# Mutating an antibody Fv against a ribosomal protein/NADH dehydrogenase domain

The target was a eukaryotic protein containing a ribosomal protein/NADH dehydrogenase domain. The site comprised its C-terminal helix, a neighboring strand surface and part of its N-terminal helix.

Target sequence: MAWTGTLSRSVKEIRFLFCQSSPASFAAREFVKKNYAEIKSRNPSVPFLVRECSGVQPQLWARYEMGVERCVNLDGLTEAQIDRKLQELAKIGESAKAK

Starting Fv: VH: QVQLVQSGAEVKKPGSSVKVSCKASGGNFRNWGIGWVRQAPGQGLEWVGSVLVDFGSANYARKFQGRVTITADKSSNIAYMELTSLRFEDTAVYYCARSWYDDGSGPQSTISSAMDVWGQGTTVTVSS VL: QSALTQPPSASGSPGQSVTISCTGTYNDDDYDDFVSWYQQHAGKVPKLMIFEVNRRASGVPDRFSGSKSGNTASLTVSGLQAEDEADYYCSSETDLVGVYVFGGGTKLTVL

Backbone model:
């Protein structure tokens, strides 16, 4: 996960939303459990919020400059695919600054 | 159903300009990236540039830098590619394609890093 | 500046498997490369087949599969059929969203 050092320059906030117990949210729960500490330590200024709601589909949100937000559906994804989606959200923030 | 419909074929003289339109329907256009890809006769696919619609930011292939402008009009759901100082080697079919998107309906389709919906193509012929 | 190298042609008989390679230079920045594959029949628009290395686009048969090892991505078409005769392009998104590089294309012939 060498790319995770880019989050502080690319996003304002990351949010995970998932169900505490459902099978559909299992990969999201495992991704957060395994990776939260490393990501947070590399990006201490970026809020990394975890919200648990009964019956919710797993979601990953990024907030950027000027209030722009993007959401990625995590249903059916593996932990590796969730990692790639988070990487893509970071790329969007960098792409929005490029000329 | 998501669709991209492009403007009609153009015949242009060297040194002139062409502006191709790409009208989107069936989704939340502002959340998309629109890429432009061209294909010269008998040749492969070549990326020209793209725009992230909601951000308004565009990126261009180095080879086209200074000659291409890619824009999007959120109110009409139309993306445009304008190519100036046309040369004979600019003769090609020009495609628009949707890339990364968020349809705003909650959990979204997760197709990313790829172009999943393509316009029908616009043939641009540069001839004296 | 990245480049993706494909063989110019590939062939196989009906029912066989064919693998098309796509070898790239590194994106040396903070991001891993994703690879996608497009099919283009003569005179038609390109169609997305595989994205994110190994995920099939909607409606694509499971006989199409993708993989990647090191700097080489592969498209495998198993159970080869006549309608698979087409040009195949690999593509990689760079460090910026919506910025792509394409391979030169591979003409797949079904014998």
């Amino acid at each position: 996960m060498a790319w995770t050092g880019t989050l502080s320059r690319s996003v304002k906030e990351i949010r995970f939303l998932f169900c505490q117990s459902s099978p559909a949210s299992f990969a999201a729960r495992e991704f957060v459990k395994k990776n939260y500490a490393e990501i947070k330590s590399r990006n201490p200024s970026v809020p990394f919020l975890v919200r648990e709601c009964s019956g919710v589909q797993p979601q990953l949100w990024a907030r950027y400059e000027m209030g722009v937000e993007r959401c990625v559906n995590l249903d059916g994804l593996t932990e590796a695919q969730i990692d790639r989606k988070l990487q893509e959200l970071a790329k969007i923030g960098e792409s929005a600054k490029a000329k | 159903q998501v669709q991209l419909v492009q403007s009609g074929a153009e015949v242009k003289k060297p040194g002139s300009s062409v502006k191709v339109s790409c009208k989107a329907s069936g989704g939340n256009f502002r959340n998309w990236g629109i890429g432009w890809v061209r294909q010269a006769p008998g040749q492969g696919l070549e990326w020209v540039g793209s725009v992230l619609v909601d951000f308004g930011s565009a990126n261009y292939a180095r080879k086209f830098q200074g000659r291409v402008t890619i824009t999007a009009d959120k109110s009409s759901n139309i993306a445009y590619m304008e190519l100036t100082s046309l040369r004979f080697e600019d003769t090609a079919v020009y495609y628009c394609a949707r890339s990364w998107y968020d349809d705003g309906s909650g959990p979204q389709s997760t197709i990313s890093s790829a172009m999943d919906v393509w316009g029908q193509g616009t043939t641009v012929t540069v001839s004296s | 500046q990245s480049a993706l190298t494909q063989p110019p042609s590939a062939s196989g008989s009906p029912g066989q498997s064919v693998t098309i390679s796509c070898t790239g230079t590194y994106n040396d920045d903070d991001y891993d490369d994703f690879v996608s594959w497009y099919q283009q029949h003569a005179g038609k628009v390109p169609k997305l087949m595989i994205f994110e290395v190994n995920r099939r686009a909607s409606g694509v048969p499971d006989r199409f599969s993708g993989s990647k090892s090191g700097n080489t991505a592969s498209l495998t078409v198993s159970g080869l059929q006549a309608e698979d005769e087409a040009d195949y392009y690999c593509s990689s998104e760079t460090d910026l969203v919506g910025v792509y590089v394409f391979g030169g294309g591979t003409k797949l012939t079904v014998l």

All structures and outcomes below reflect how a computer model saw the interface, and none was measured in a laboratory. Binder residues are marked HC (heavy chain) or LC (light chain), and unmarked residues belong to the target. Numbering is sequential along each chain. Each mutant was built on and compared with the best design so far, called the template.

## 1. HC Phe55Asn

HC Phe55Asn was predicted to diminish binding sharply. In CDR-H2, the phenyl ring had rested on a hydrophobic patch formed by Tyr64, Val68, Ile92 and Ala96. The mutant could not be placed reliably on the target, probably because a small polar amide covers such a surface poorly.

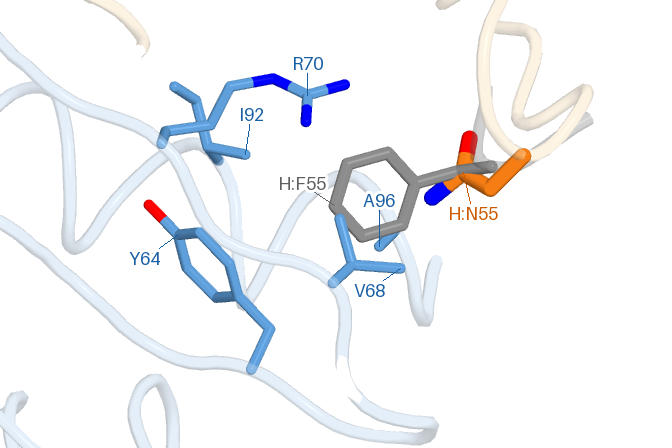
HC Phe55Asn near Tyr64, Val68, Ile92 and Ala96, with the old side chain gray, the new one orange and target residues blue. In every panel, a dashed line is a polar contact in that particular model; the description keeps to bonds found in a majority of the models.

## 2. HC Asp102Phe + LC Asp30Tyr + LC Val97Leu

Together, HC Asp102Phe + LC Asp30Tyr + LC Val97Leu were predicted to be highly deleterious. HC Asp102 had lain against Arg70, LC Asp30 had formed a salt bridge with Arg9, and LC Val97 had contacted Lys91, Ile92 and Ser95. Removing acids beside arginines may have been costly, but the mutant's placement was uncertain and no single mutation could be blamed.

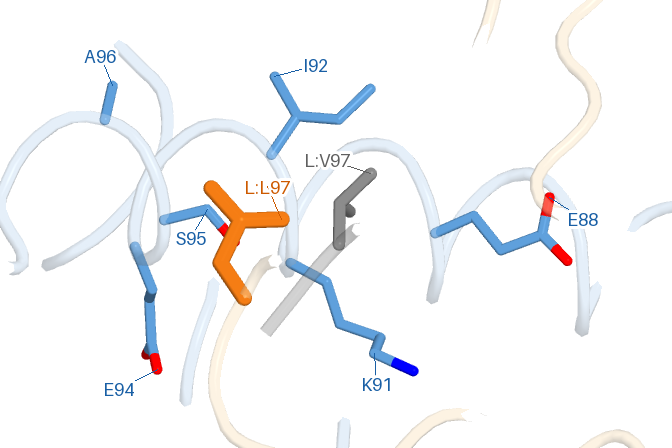
LC Val97Leu with Lys91, Ile92 and Ser95.

## 3. LC Asp32Asn

LC Asp32Asn was predicted to be harmful. This CDR-L1 aspartate had made a backbone hydrogen bond to Gln87, and no dependable binding geometry emerged for the mutant. Asparagine could make the same bond, so that contact did not explain the result, although the lost charge may have mattered.

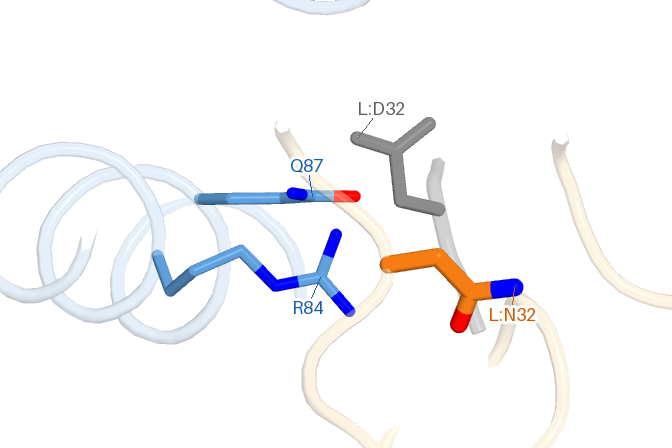
LC Asp32Asn beside Arg84 and Gln87.

## 4. LC Asp32Glu

LC Asp32Glu was predicted to boost binding, and the mutant became the template. Glutamate kept the backbone bond to Gln87 and added a further hydrogen bond to it and a salt bridge with Arg84. Its longer reach apparently outweighed the like charge of nearby Asp83. Elsewhere, HC Trp100 and HC Ile111 gained contacts with Glu88, while HC Asp54 lost its salt bridge with Arg70.

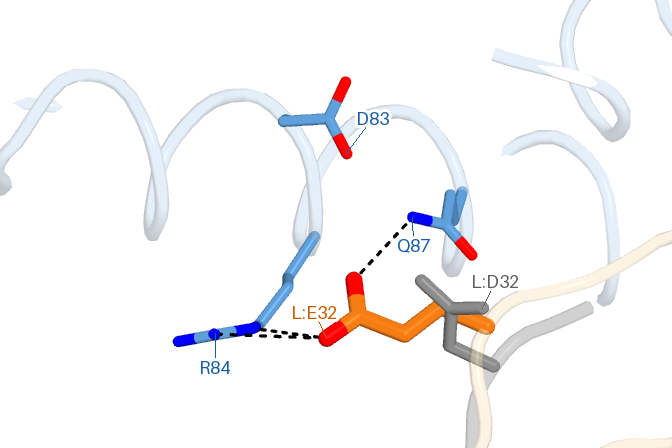
LC Asp32Glu with Asp83, Arg84 and Gln87.

## 5. LC Asn54Phe

In CDR-L2, LC Asn54Phe was predicted to be very harmful. Asparagine had hydrogen-bonded to Arg84, whereas phenylalanine found no lasting partner, and LC Glu32 also lost a hydrogen bond to Gln87. This charged stretch of helix seemed better served by a small polar group.

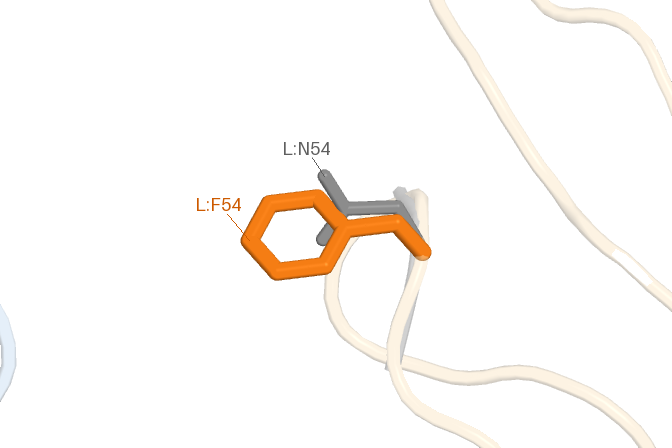
LC Asn54Phe, with no target residue near enough to be drawn.

## 6. LC Val97His

LC Val97His was predicted to be beneficial and was carried forward. In CDR-L3, valine had sat against Lys91 and Ile92 with a backbone bond to Ser95. Histidine instead lay against Glu94 with a backbone bond to Lys99. A polar ring may suit these charged neighbors, but heavy-chain contacts also rearranged, leaving the source of the gain unclear.

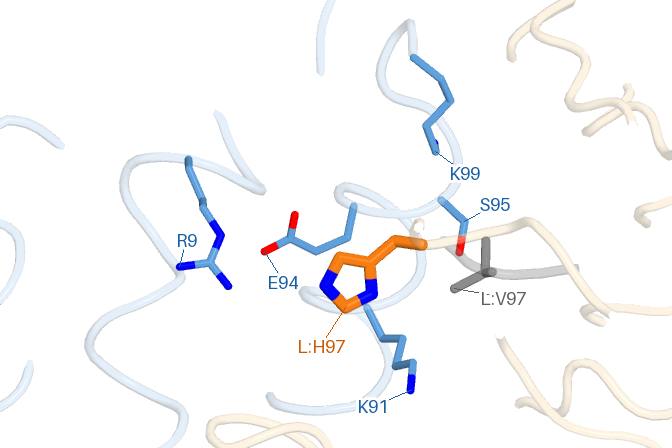
LC Val97His among Lys91, Glu94, Ser95 and Lys99.

## 7. HC Thr110Asp

The CDR-H3 mutation HC Thr110Asp was predicted to diminish binding. It exchanged a hydrogen bond to Glu88 for a salt bridge with Lys85, while HC Trp100 lost its packing against Ile92. In this template, the new ion pair apparently did not repay those losses.

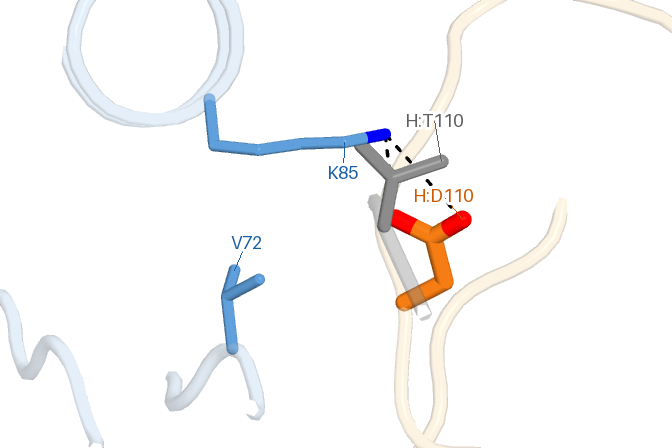
HC Thr110Asp near Val72 and Lys85.

## 8. LC Gly98Ala

LC Gly98Ala was predicted to be strongly deleterious. Glycine had only grazed Ser95 and Lys99. Alanine packed against Ser95, but LC Asp30 lost Thr6 and Arg9, and LC Tyr31 lost its hydrogen bond to Thr6. Even a methyl group in CDR-L3 may therefore have disturbed the fit of CDR-L1 to the N-terminal helix.

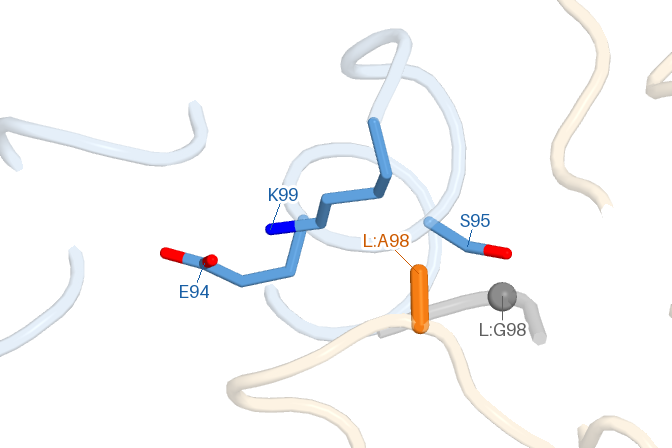
LC Gly98Ala with Glu94, Ser95 and Lys99.

## 9. LC Asp30Gln + LC Phe34Leu + LC Gly98Ser

The combination LC Asp30Gln + LC Phe34Leu + LC Gly98Ser was predicted to be harmful. Glutamine gave up the Arg9 salt bridge and only brushed Thr6. Leucine lost the ring's packing against Lys91 and scarcely reached Arg84, while serine made no stable contact. Lost charge pairing and packing were plausible causes, but the mutations' effects could not be separated.

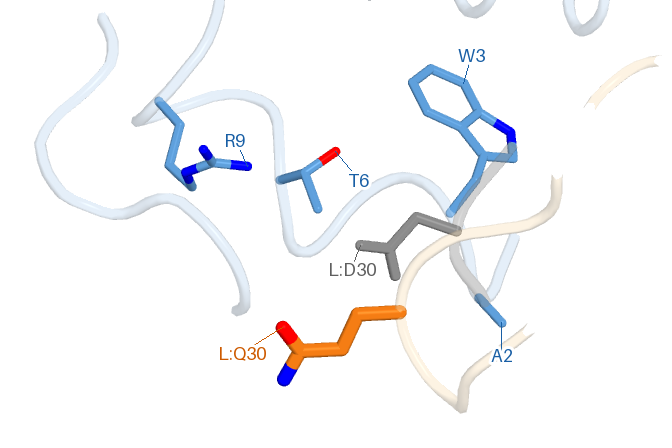
LC Asp30Gln near Trp3, Thr6 and Arg9.

## 10. HC Ser57Thr

HC Ser57Thr was predicted to be neutral, and the template was unchanged. Both CDR-H2 residues touched Ala96 and hydrogen-bonded to its backbone. Threonine retains the hydroxyl, and its extra methyl group seemed to add little.

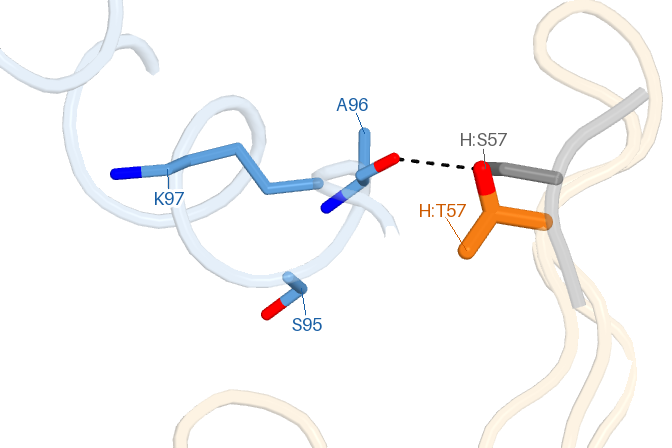
HC Ser57Thr beside Ser95, Ala96 and Lys97.

## 11. HC Ser57Thr + HC Thr110Asp + LC Leu96Asp

HC Ser57Thr + HC Thr110Asp + LC Leu96Asp was predicted to be helpful, and all three mutations entered the template. HC Thr57 preserved the Ala96 contacts, and HC Asp110 again traded Glu88 for Lys85. LC Leu96 had only skimmed Lys99, and its replacement had no persistent partner. Elsewhere, backbone bonds formed from HC Arg30 to Arg70 and from HC Ser109 to Asn73, while LC Glu93 lost its salt bridge with Lys91.

Neither heavy-chain mutation had helped alone. Because LC Leu96Asp was never tested singly, the gain could have come from it or from the combination.

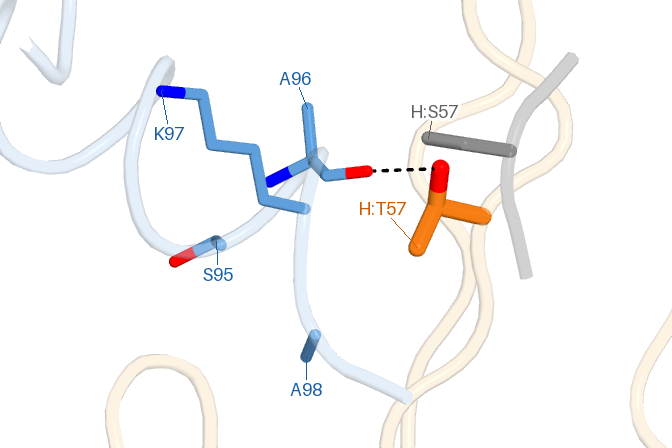
HC Ser57Thr with Ser95, Ala96, Lys97 and Ala98.

## 12. HC Ile111Val

HC Ile111Val was predicted to be harmless, but brought no gain and was not kept. Like isoleucine, valine nestled against Arg70, Val72 and Ile92 with a backbone bond to Lys85, and it also reached Leu89. Either branched hydrophobic residue appeared to fit between strand and helix.

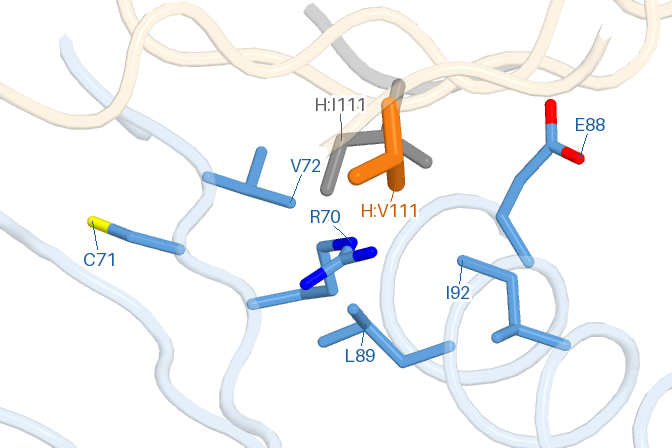
HC Ile111Val among Arg70, Val72, Leu89 and Ile92.

## 13. LC Arg55Lys

LC Arg55Lys was predicted to diminish binding greatly. The CDR-L2 arginine had leaned on Gln81 despite the nearby positive charge of Lys85. Lysine lost that packing and lay near Arg84, so it probably kept a repulsion without the compensating contact. The heavy chain also rearranged, losing contacts with Arg70 and Asn73 and gaining others with Leu77 and Lys85.

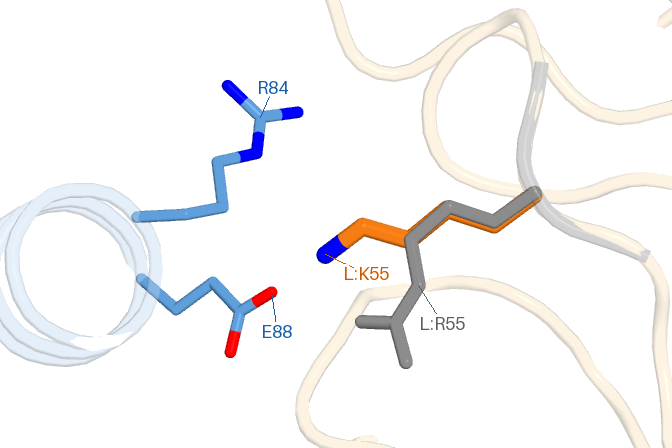
LC Arg55Lys near Arg84 and Glu88.

## 14. LC Glu52Asp

Shortening a CDR-L2 acid through LC Glu52Asp was predicted to be severely deleterious. Aspartate kept the Lys85 salt bridge and stayed near the like-charged Glu88, but lost glutamate's packing and its backbone bond to Arg84. LC Glu32 and LC Asn54 also lost their bonds to Arg84, suggesting that the longer side chain supported a wider network.

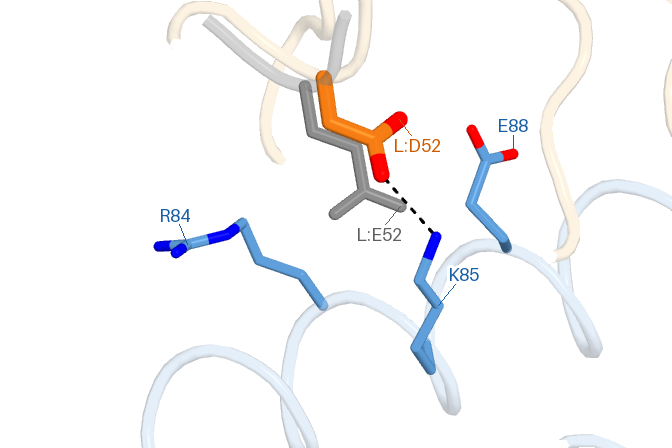
LC Glu52Asp with Arg84, Lys85 and Glu88.

## 15. LC Phe34Ile

LC Phe34Ile was predicted to diminish binding. The CDR-L1 ring had spanned Arg84, Gln87, Glu88 and Lys91, whereas isoleucine hardly reached Lys91 and the Fv shifted on the target. A flat ring probably covered the aliphatic stems of these long side chains better.

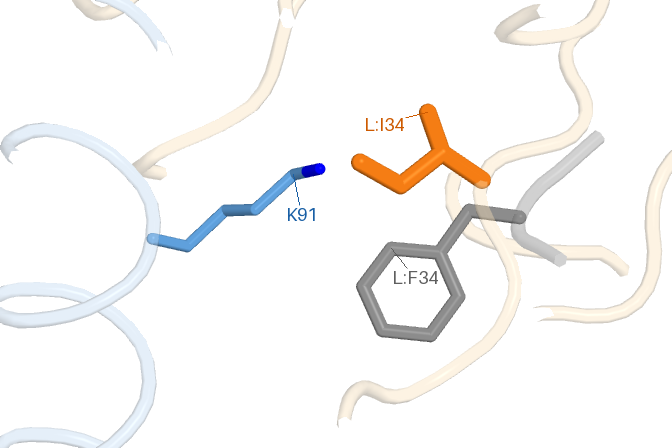
LC Phe34Ile beside Lys91.

## 16. HC Phe55Gly

HC Phe55Gly was predicted to be very harmful. Without the side chain that had covered Tyr64, Val68, Ile92 and Ala96, the complex had no trustworthy arrangement. As with asparagine, the likely cause was lost hydrophobic packing.

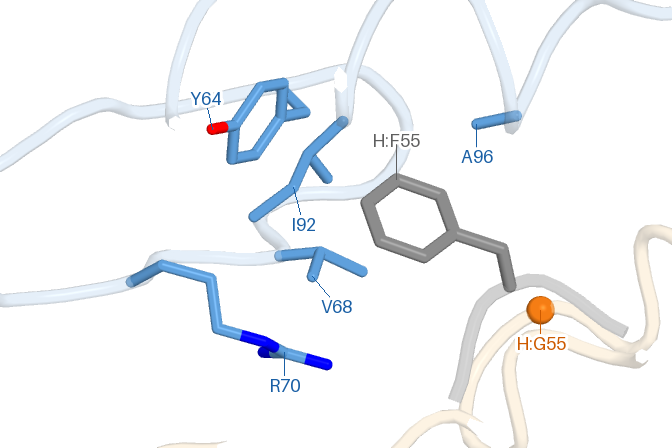
HC Phe55Gly with Tyr64, Val68, Ile92 and Ala96.

## 17. LC Phe34Tyr

Adding a hydroxyl through LC Phe34Tyr was predicted to diminish binding sharply. Tyrosine kept the packing against Glu88 but lost Arg84, Gln87 and Lys91, and LC Glu52 also lost packing along the helix. The site may have lacked room or a bonding partner for the hydroxyl.

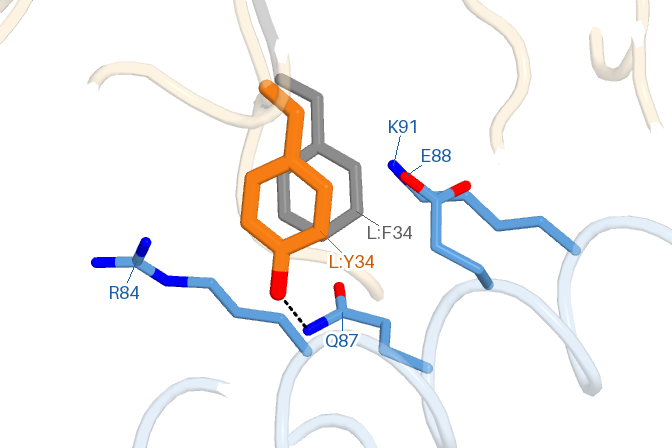
LC Phe34Tyr among Arg84, Gln87, Glu88 and Lys91.

## Final design

Mutant 11 was the best overall and was predicted to bind far better than the starting Fv, with a confidently modelled interface. It carried HC Ser57Thr + HC Thr110Asp + LC Asp32Glu + LC Leu96Asp + LC Val97His.

Final Fv: VH: QVQLVQSGAEVKKPGSSVKVSCKASGGNFRNWGIGWVRQAPGQGLEWVGSVLVDFGTANYARKFQGRVTITADKSSNIAYMELTSLRFEDTAVYYCARSWYDDGSGPQSDISSAMDVWGQGTTVTVSS VL: QSALTQPPSASGSPGQSVTISCTGTYNDDDYEDFVSWYQQHAGKVPKLMIFEVNRRASGVPDRFSGSKSGNTASLTVSGLQAEDEADYYCSSETDDHGVYVFGGGTKLTVL

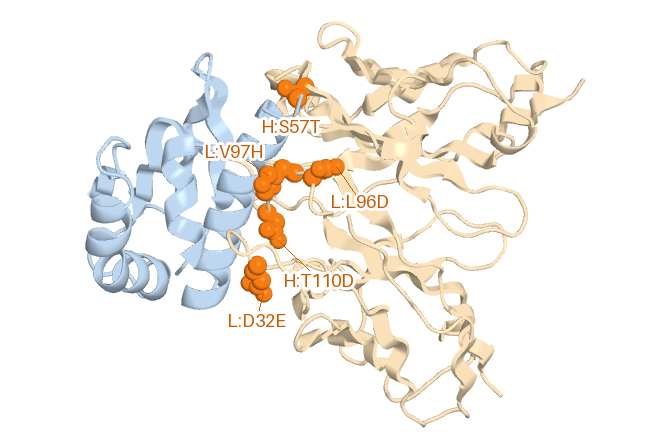
The final complex, with the target pale blue, the binder pale orange and side chains that differ from the start as orange spheres.

## What the predictions favored

The predictions favored hydrophobic cover around Ile92, supplied by HC Phe55 and by either isoleucine or valine at HC 111. Along the charged helix face, they favored LC Phe34, long acids at LC 32 and LC 52 for Arg84 and Lys85, and retention of LC Asn54 and LC Arg55. Near the helix end, histidine was preferred at LC 97 and glycine at LC 98, while HC 57 accepted serine or threonine. Support for an acid at LC 30, facing Arg9, and for aspartates at HC 110 and LC 96 came only from combined mutations.

The changes to avoid, by these predictions, were replacing either phenylalanine, neutralizing LC 32, shortening LC Glu52, and adding bulk at LC 54 or LC 98. Even lysine for LC Arg55 and tyrosine for LC Phe34 were strongly disfavored, suggesting that this helix requires the right side-chain length and shape as well as suitable chemistry.